Sequence variants of a minibinder against a bacterial DUF5615 domain-containing protein

Target sequence: MRFLLDANMPRSALALFVQHGHQAEHVNDIGFGDAPDGKIASRARADSAVLVTRDLDFADVRRYPPQIAPGLLVMRIPDDWTAQQIVALLGQFLALDSLVASLPGHLAILDQRQARFRPPLA

Starting binder sequence: MEKNFKTLDDLIKEIKKVYKEKGLNAKKVVKNVRKFYEEVKDDKDIIVAFMVVEYSGKKKYEFGIIFKPDGTFTLILREAETPPEELKNQ

In silico complex, binder last:
Amino acid sequence: MRFLLDANMPRSALALFVQHGHQAEHVNDIGFGDAPDGKIASRARADSAVLVTRDLDFADVRRYPPQIAPGLLVMRIPDDWTAQQIVALLGQFLALDSLVASLPGHLAILDQRQARFRPPLA
Amino acid sequence: MEKNFKTLDDLIKEIKKVYKEKGLNAKKVVKNVRKFYEEVKDDKDIIVAFMVVEYSGKKKYEFGIIFKPDGTFTLILREAETPPEELKNQ
């Protein structure tokens, strides 16, 4: 599966996605580090990539409808988390293969204890 | 491993069985699953996955417990070797 990591995601997470058999790019590495949210979302859609972000603005299903998108993974975590804490939580999610495979067409909101999906998984 | 259940009681029976087989104590996870179910049971529009990590010996177990809007449940388990840096904390 292909992922695009927003500027607020640690670059150290790229290796984690590769370790789980995925492709991943960071917006800073493709020249999109200062791009507005709409352009980042459009780039993810053009690349058929799941957008991974800590910005809750992407959790607005009216602005970013999940049904027509490759998927959105929004982390709802404290602002003071380290890169290690973020990578550890992503690792717990990525280990659940059937949830990862369910990302296309869905918004997943991930926090320390749970992942919630919109629309509901089949 | 992935298994589906029609009732909370059947889910909990399987959690207890798997924990026992892996040498894990299920008391805390069962309490948390029941509490979490009460928090989300009326939310018919969202599937919720509750994630748990357990350690036993050199193994790391990653559990996913999915609460579906149709009132059914899914238990997911992935097993791996504990990373060397985490073994120092045993």

The site combines a helical stretch of the target, including Phe93, Leu96 and Leu99, with a strand from Gln114 to Arg118 and the tail ending at Ala122. The binder's second strand pairs with the target, its Ile47, Ala49 and Met51 making backbone hydrogen bonds to Phe117, Ala115 and Arg113, respectively. The binder has 90 residues, so every residue numbered above 90 belongs to the target, and all others named here are the binder's.

All structures are predictions, and the outcomes are computed from them rather than measured. Each variant is made from, and compared with, the best design so far, called the parent sequence.

1. F36K puts a lysine in the binder's second helix, where Phe36 rests against target Gln114. The edit is predicted to be neutral. Lys36 hydrogen-bonds to Gln114 but brings its positive charge near Arg116, and some neighboring packing is lost, so gains and costs may cancel.

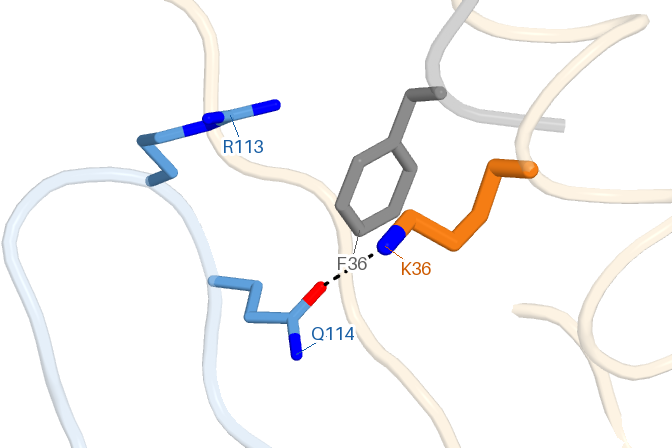
F36K beside target Arg113 and Gln114, with the old side chain gray, the new one orange and target residues blue. The close-ups each come from a single predicted structure, whose polar contacts are dashed; some don't hold up in repeat predictions, and the text doesn't count them.

2. I46L/I47V alters a loop residue touching target Arg116 and Arg118, and the adjacent strand residue touching Pro120 and Leu121. Predicted affinity is essentially unchanged. Leu46 adds contact with Phe117 and Val47 keeps the isoleucine's partners, suggesting that these similar aliphatic groups do much the same job.

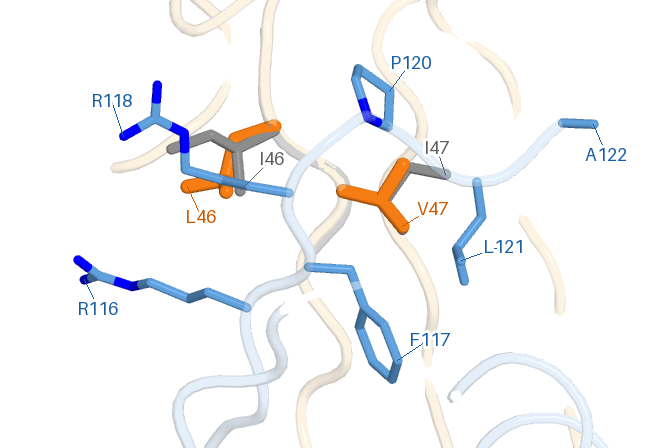
I46L/I47V with target Arg116, Phe117, Arg118, Pro120 and Leu121.

3. A49L enlarges an alanine in the pairing strand that faces target Leu99. This is computed to be unfavorable. The binder cannot be placed reliably, so there are no new contacts to interpret, although crowding is a plausible cause.

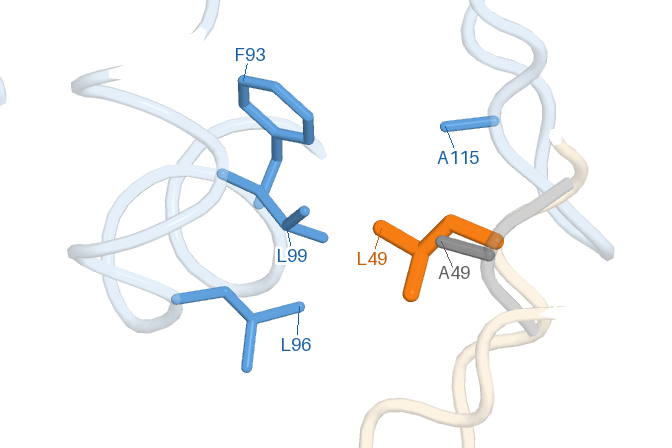
A49L with target Phe93, Leu96, Leu99 and Ala115.

4. I47S swaps the isoleucine lying against target Pro120 and Leu121 for a small polar residue. Predicted affinity is much higher, and this variant becomes the parent sequence. Ser47 preserves those contacts and the strand pairing while adding a hydrogen bond to the Leu121 backbone, and binder Lys68 now bonds to the Ala122 backbone. A small hydroxyl side chain probably lets the target's tail settle against the binder while satisfying its polar backbone.

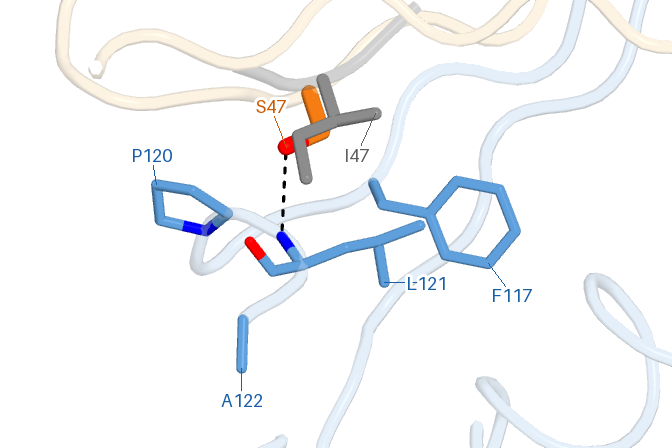
I47S with target Phe117, Pro120, Leu121 and Ala122.

5. I46S/F50M replaces the loop isoleucine next to target Arg116 and Arg118, and the strand phenylalanine against Arg113. The modelled interaction gets stronger, and both edits are carried forward. Ser46 still touches Arg116, Met50 only grazes Arg113, and binder Asp43 gains a salt bridge to Arg116. A less bulky loop may allow that charge pair to form, but neither edit can be credited separately.

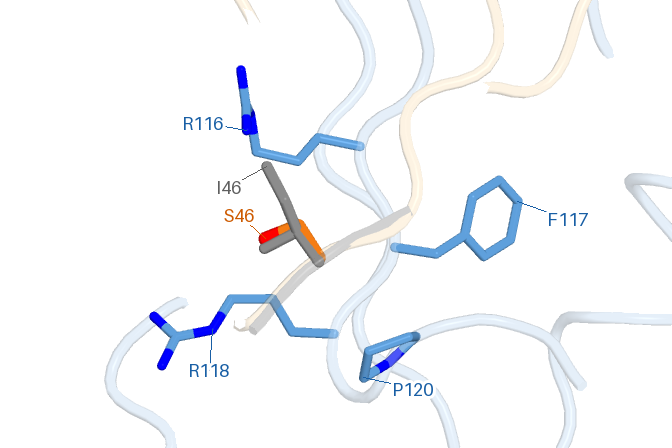
I46S with target Arg116, Phe117, Arg118 and Pro120.

6. A49V adds a small branched side chain where alanine meets target Leu99. The calculation shows no clear preference, so alanine stays. Val49 also touches Ala115 and Phe117, but the parent's hydrogen bond from binder Met51 to target Gln92 disappears, as does the contact of Ile76 with Ser98. Valine seems to fit without net benefit.

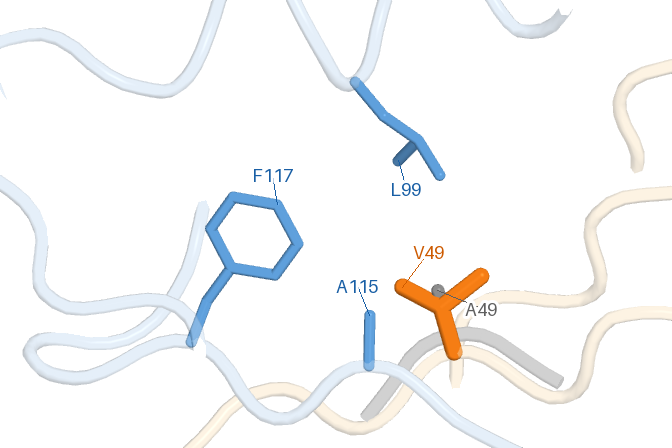
A49V with target Leu99, Ala115 and Phe117.

7. A49Y places an aromatic ring at the same position, opposite target Leu99. Predicted affinity is far lower. Tyr49 reaches Leu96 and keeps the backbone bond to Ala115, but binder Met51 loses its hold on Gln92 and Phe93. The ring probably wedges the strand away from the target helix.

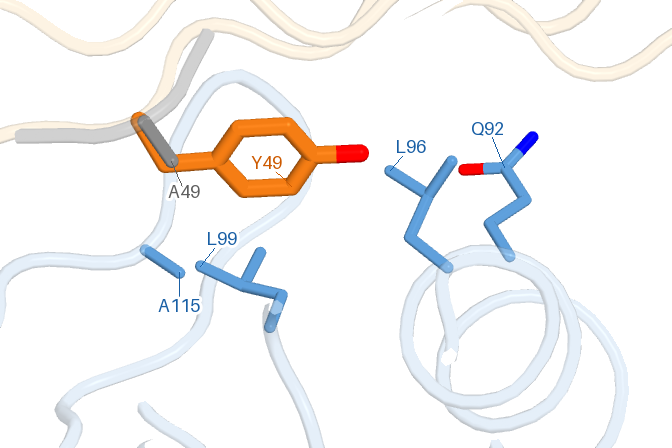
A49Y with target Gln92, Leu96, Leu99 and Ala115.

8. S47W exchanges the serine bonded to the target's Leu121 backbone for tryptophan. The calculation strongly disfavors it. Trp47 touches Leu99, Phe117, Pro120 and Leu121, yet the serine's hydrogen bond is gone, Lys68 releases Ala122, and binder Ile66 leaves Leu121. Extra hydrophobic surface apparently cannot compensate for an unseated tail.

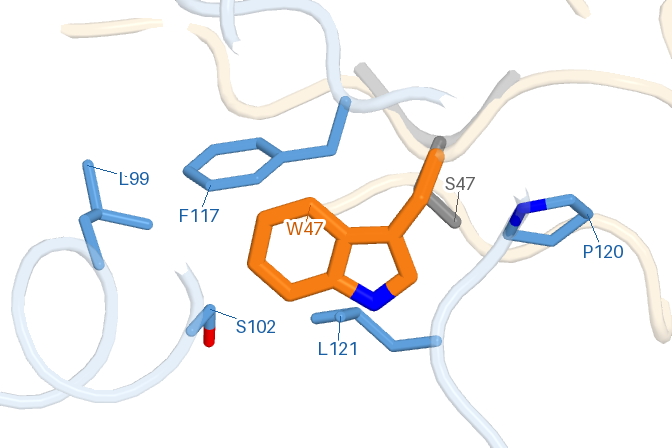
S47W with target Leu99, Phe117, Pro120 and Leu121.

9. K68R changes the third-strand lysine that bonds to the backbone of target Ala122. Modelled binding holds about level. Arg68 makes the same bond, so either long, positively charged donor appears to serve.

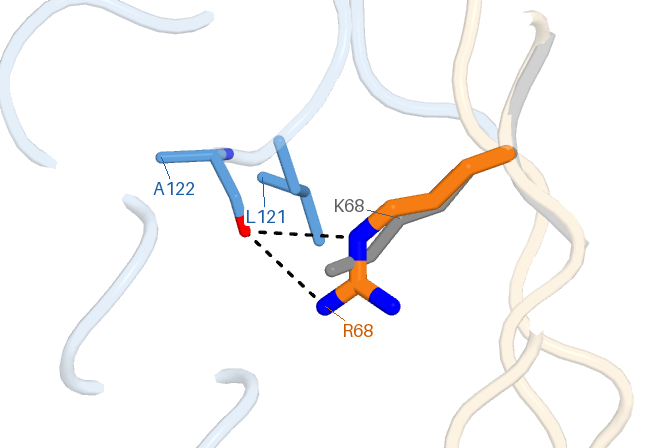
K68R with target Leu121 and Ala122.

10. T7K/F36Y combines an edit at a loop threonine that has no persistent target contact with one at the phenylalanine against target Gln114. Together they are predicted to be neutral. Lys7 finds no lasting partner, while Tyr36 keeps the packing and hydrogen-bonds to Gln114. As with lysine here, that bond seems to add little, perhaps because water competes for it.

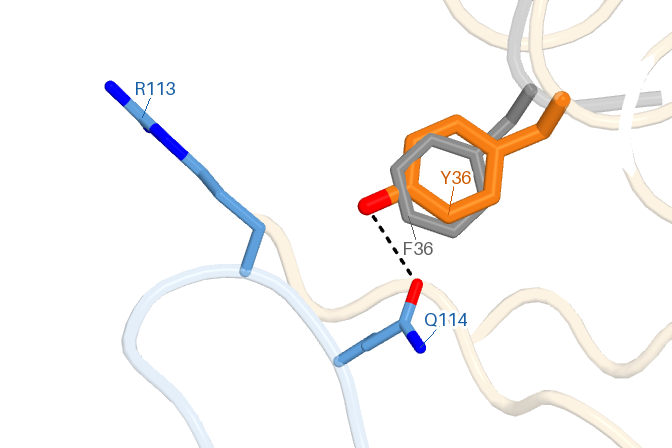
F36Y with target Arg113 and Gln114.

11. S46A/V53N alters the loop serine beside target Arg116 and the strand valine beside Gln92. Predicted affinity hardly moves. Ala46 extends its contact to Arg118, binder Asp43 forms a salt bridge with that arginine, and Asn53 still meets Gln92. These contacts with flexible polar side chains may be fairly forgiving.

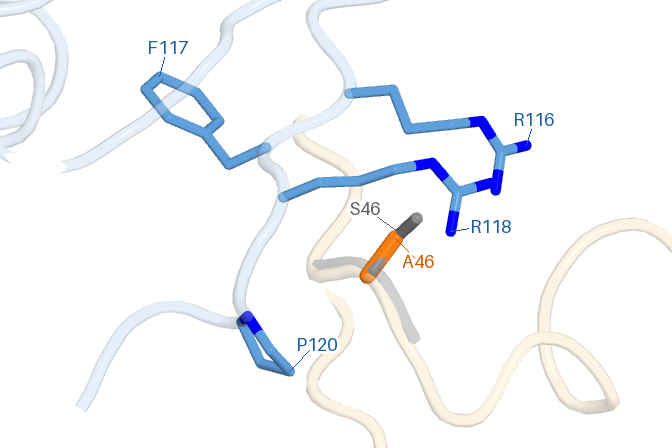
S46A with target Arg116, Phe117, Arg118 and Pro120.

12. D45L removes the charge from a loop residue that only brushes the target from Phe117 to Pro120. The computed effect is negligible. Leu45 lies against Arg118, while binder Met51 loses contact with Gln92. Position 45 is probably too peripheral for the added packing to matter.

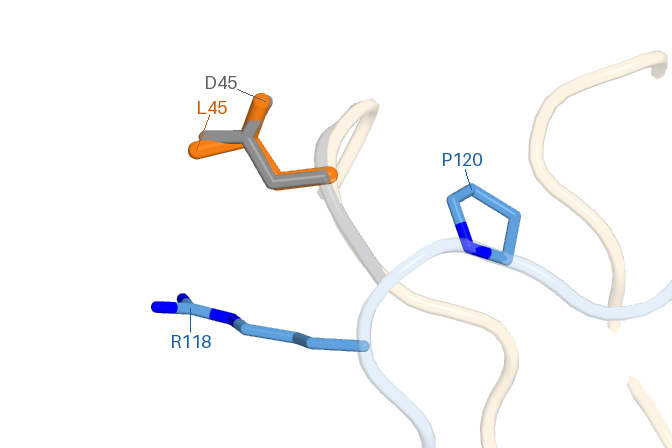
D45L with target Arg118 and Pro120.

13. S47M/E62L replaces both the serine bonded to target Leu121 and a third-strand glutamate that skims Ala95 and Leu96. The pair is predicted to be deleterious. Met47 lies against Phe117 and gives up Pro120 and Leu121, while Leu62 touches Gln92. Binder Arg78 gains a salt bridge to Asp97, but the loss at the tail plausibly outweighs it, though the two edits are not separated.

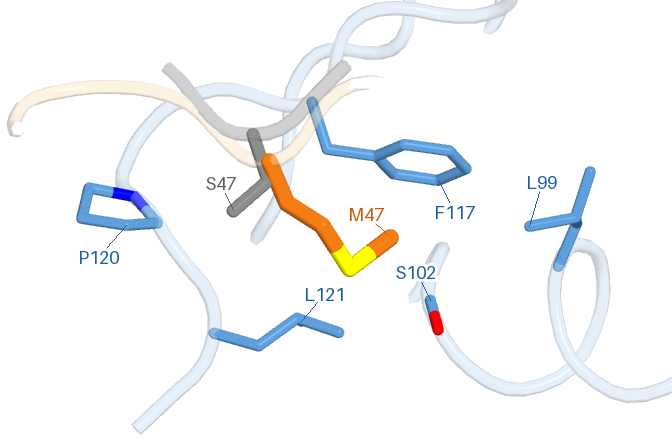
S47M with target Leu99, Phe117, Pro120 and Leu121.

14. S46A, now alone, takes the hydroxyl off the residue next to target Arg116. The modelled interaction is about as strong as in the parent sequence. Ala46 again touches Arg116 and Arg118, which suggests that this position has no particular need for a hydroxyl.

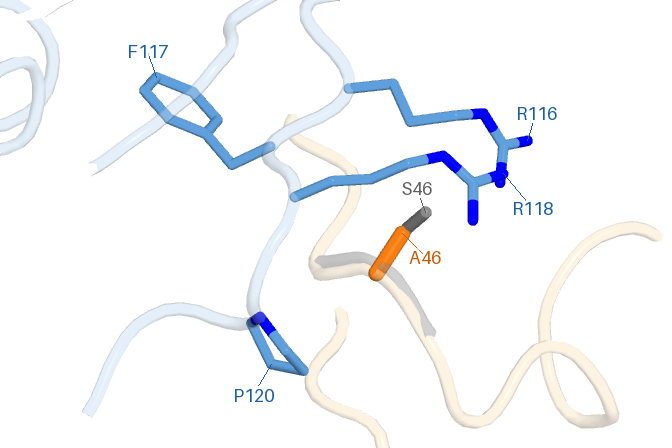
S46A with target Arg116, Phe117, Arg118 and Pro120.

15. E2T/S47I changes the first-strand glutamate that hydrogen-bonds to target Ser98, along with the serine bonded to Leu121. The modelled interaction gets much weaker. Thr2 has no stable partner, Ile47 retains only Phe117, and the binder's Ile66 and Lys68 lose the tail. Either edit could contribute, though variant 4 points toward position 47.

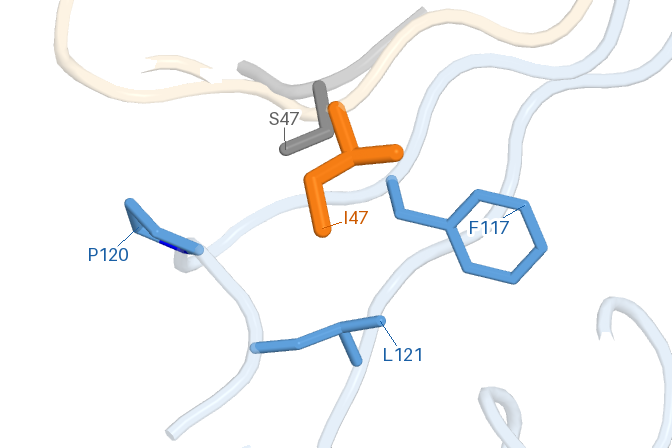
S47I with target Phe117, Pro120 and Leu121.

16. A49W puts the largest side chain in place of the alanine facing target Leu99. It is computed to be highly unfavorable. Trp49 reaches Phe93 and Leu96, and binder Met51 loses those same residues. The indole appears to take space that the methionine uses to better effect.

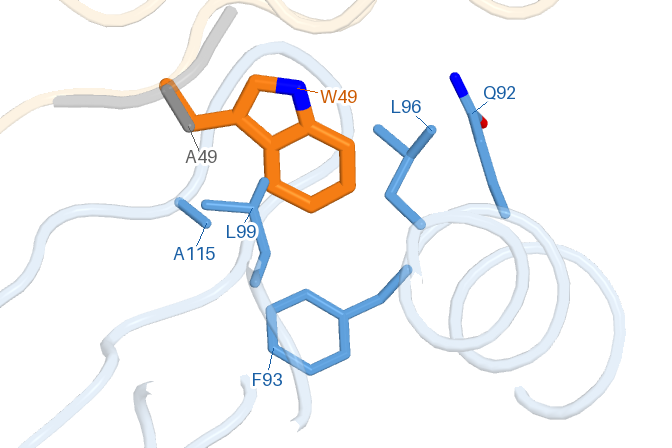
A49W with target Phe93, Leu96, Leu99 and Ala115.

17. D45A trims the loop aspartate at the fringe of target Phe117 to Pro120. This edit is predicted to be neutral. Ala45 stays equally marginal, and together with the leucine variant it suggests that the charge here contributes little.

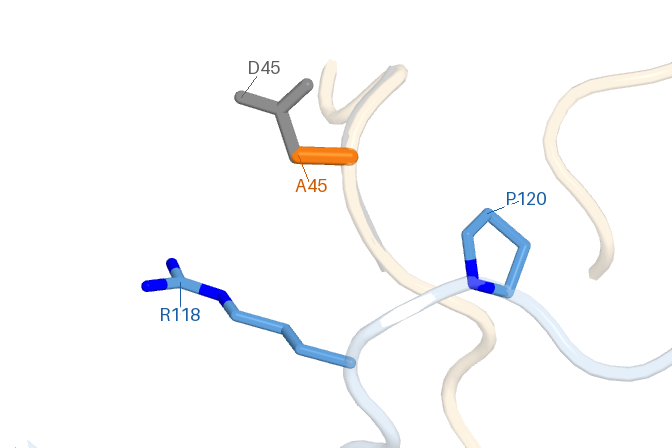
D45A with target Arg118 and Pro120.

18. S47I by itself restores the starting residue where serine bonds to the target's Leu121 backbone. Predicted affinity is sharply lower. Ile47 keeps its pairing with Phe117 but loses Pro120 and Leu121, and Ile66 and Lys68 again let go of the tail. This edit could therefore account for variant 15 without E2T, probably through added bulk and the missing hydroxyl.

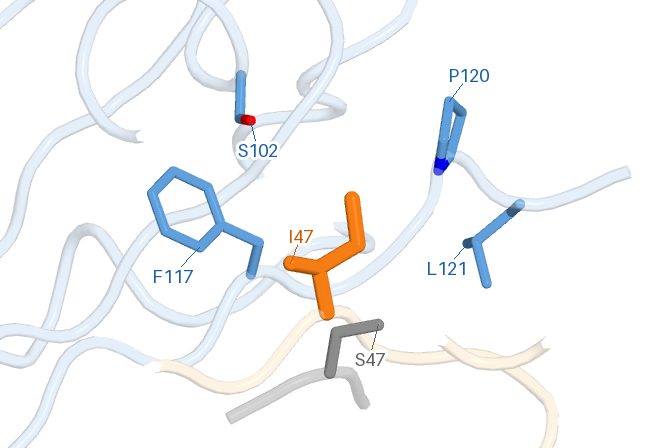
S47I with target Ser102, Phe117, Pro120 and Leu121.

19. E62H substitutes histidine for the glutamate in glancing contact with target Ala95 and Leu96. It is favored by the calculation and joins the parent sequence. His62 packs against Ala95, binder Ile76 meets Leu96, and Arg78 forms a salt bridge to Asp97, although Met51 loses Gln92. The ring may sit better on the helix, and removing a negative charge may free Arg78 to pair with the target.

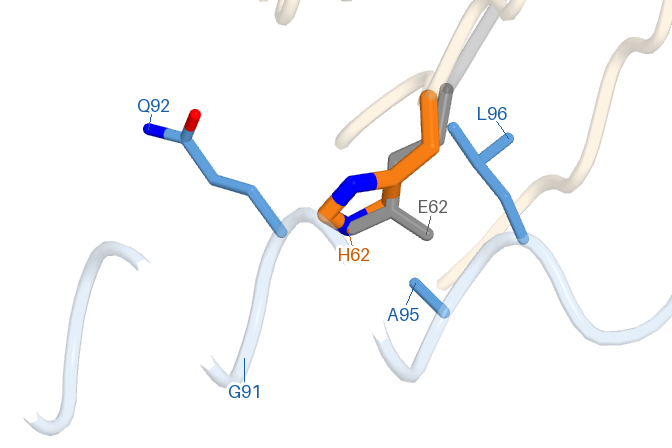
E62H with target Gly91, Gln92, Ala95 and Leu96.

The best design overall is variant 19, which carries I46S/I47S/F50M/E62H. Its interface is modelled with confidence, and its predicted affinity is far higher than that of the starting binder.

Final binder sequence: MEKNFKTLDDLIKEIKKVYKEKGLNAKKVVKNVRKFYEEVKDDKDSSVAMMVVEYSGKKKYHFGIIFKPDGTFTLILREAETPPEELKNQ

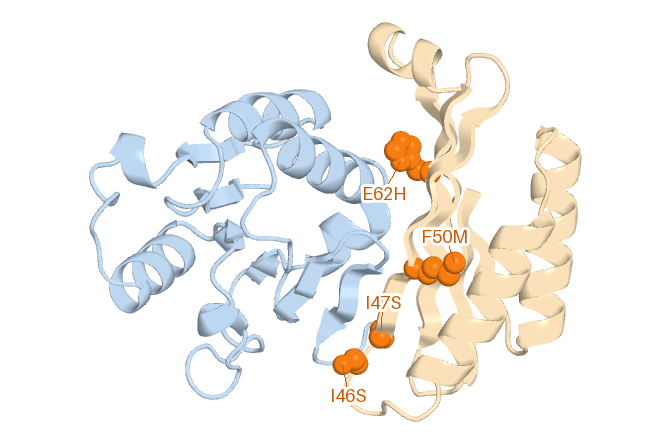
The final complex, with the target pale blue, the binder pale orange and side chains that differ from the start as orange spheres.

The predictions favor a binder whose positions 47, 49 and 51 pair with the target backbone at Phe117, Ala115 and Arg113. Serine is preferred at 47, where it bonds to the tail's backbone, supported by Ile66 and by lysine or arginine at 68. Position 49 suits alanine or valine, apparently leaving Met51 room to reach target Phe93, Leu96 and Leu110. Histidine is favored at 62, alongside Ile76 on the target's leucines and Arg78 opposite Asp97. So is a small residue at 46 combined with methionine at 50, with Asp43 facing Arg116.

The substitutions tried at 36 and 45 make little computed difference. The ones to avoid are leucine or aromatic residues at 49 and bulky hydrophobic residues at 47, which lower predicted affinity even when the new side chain touches more of the target.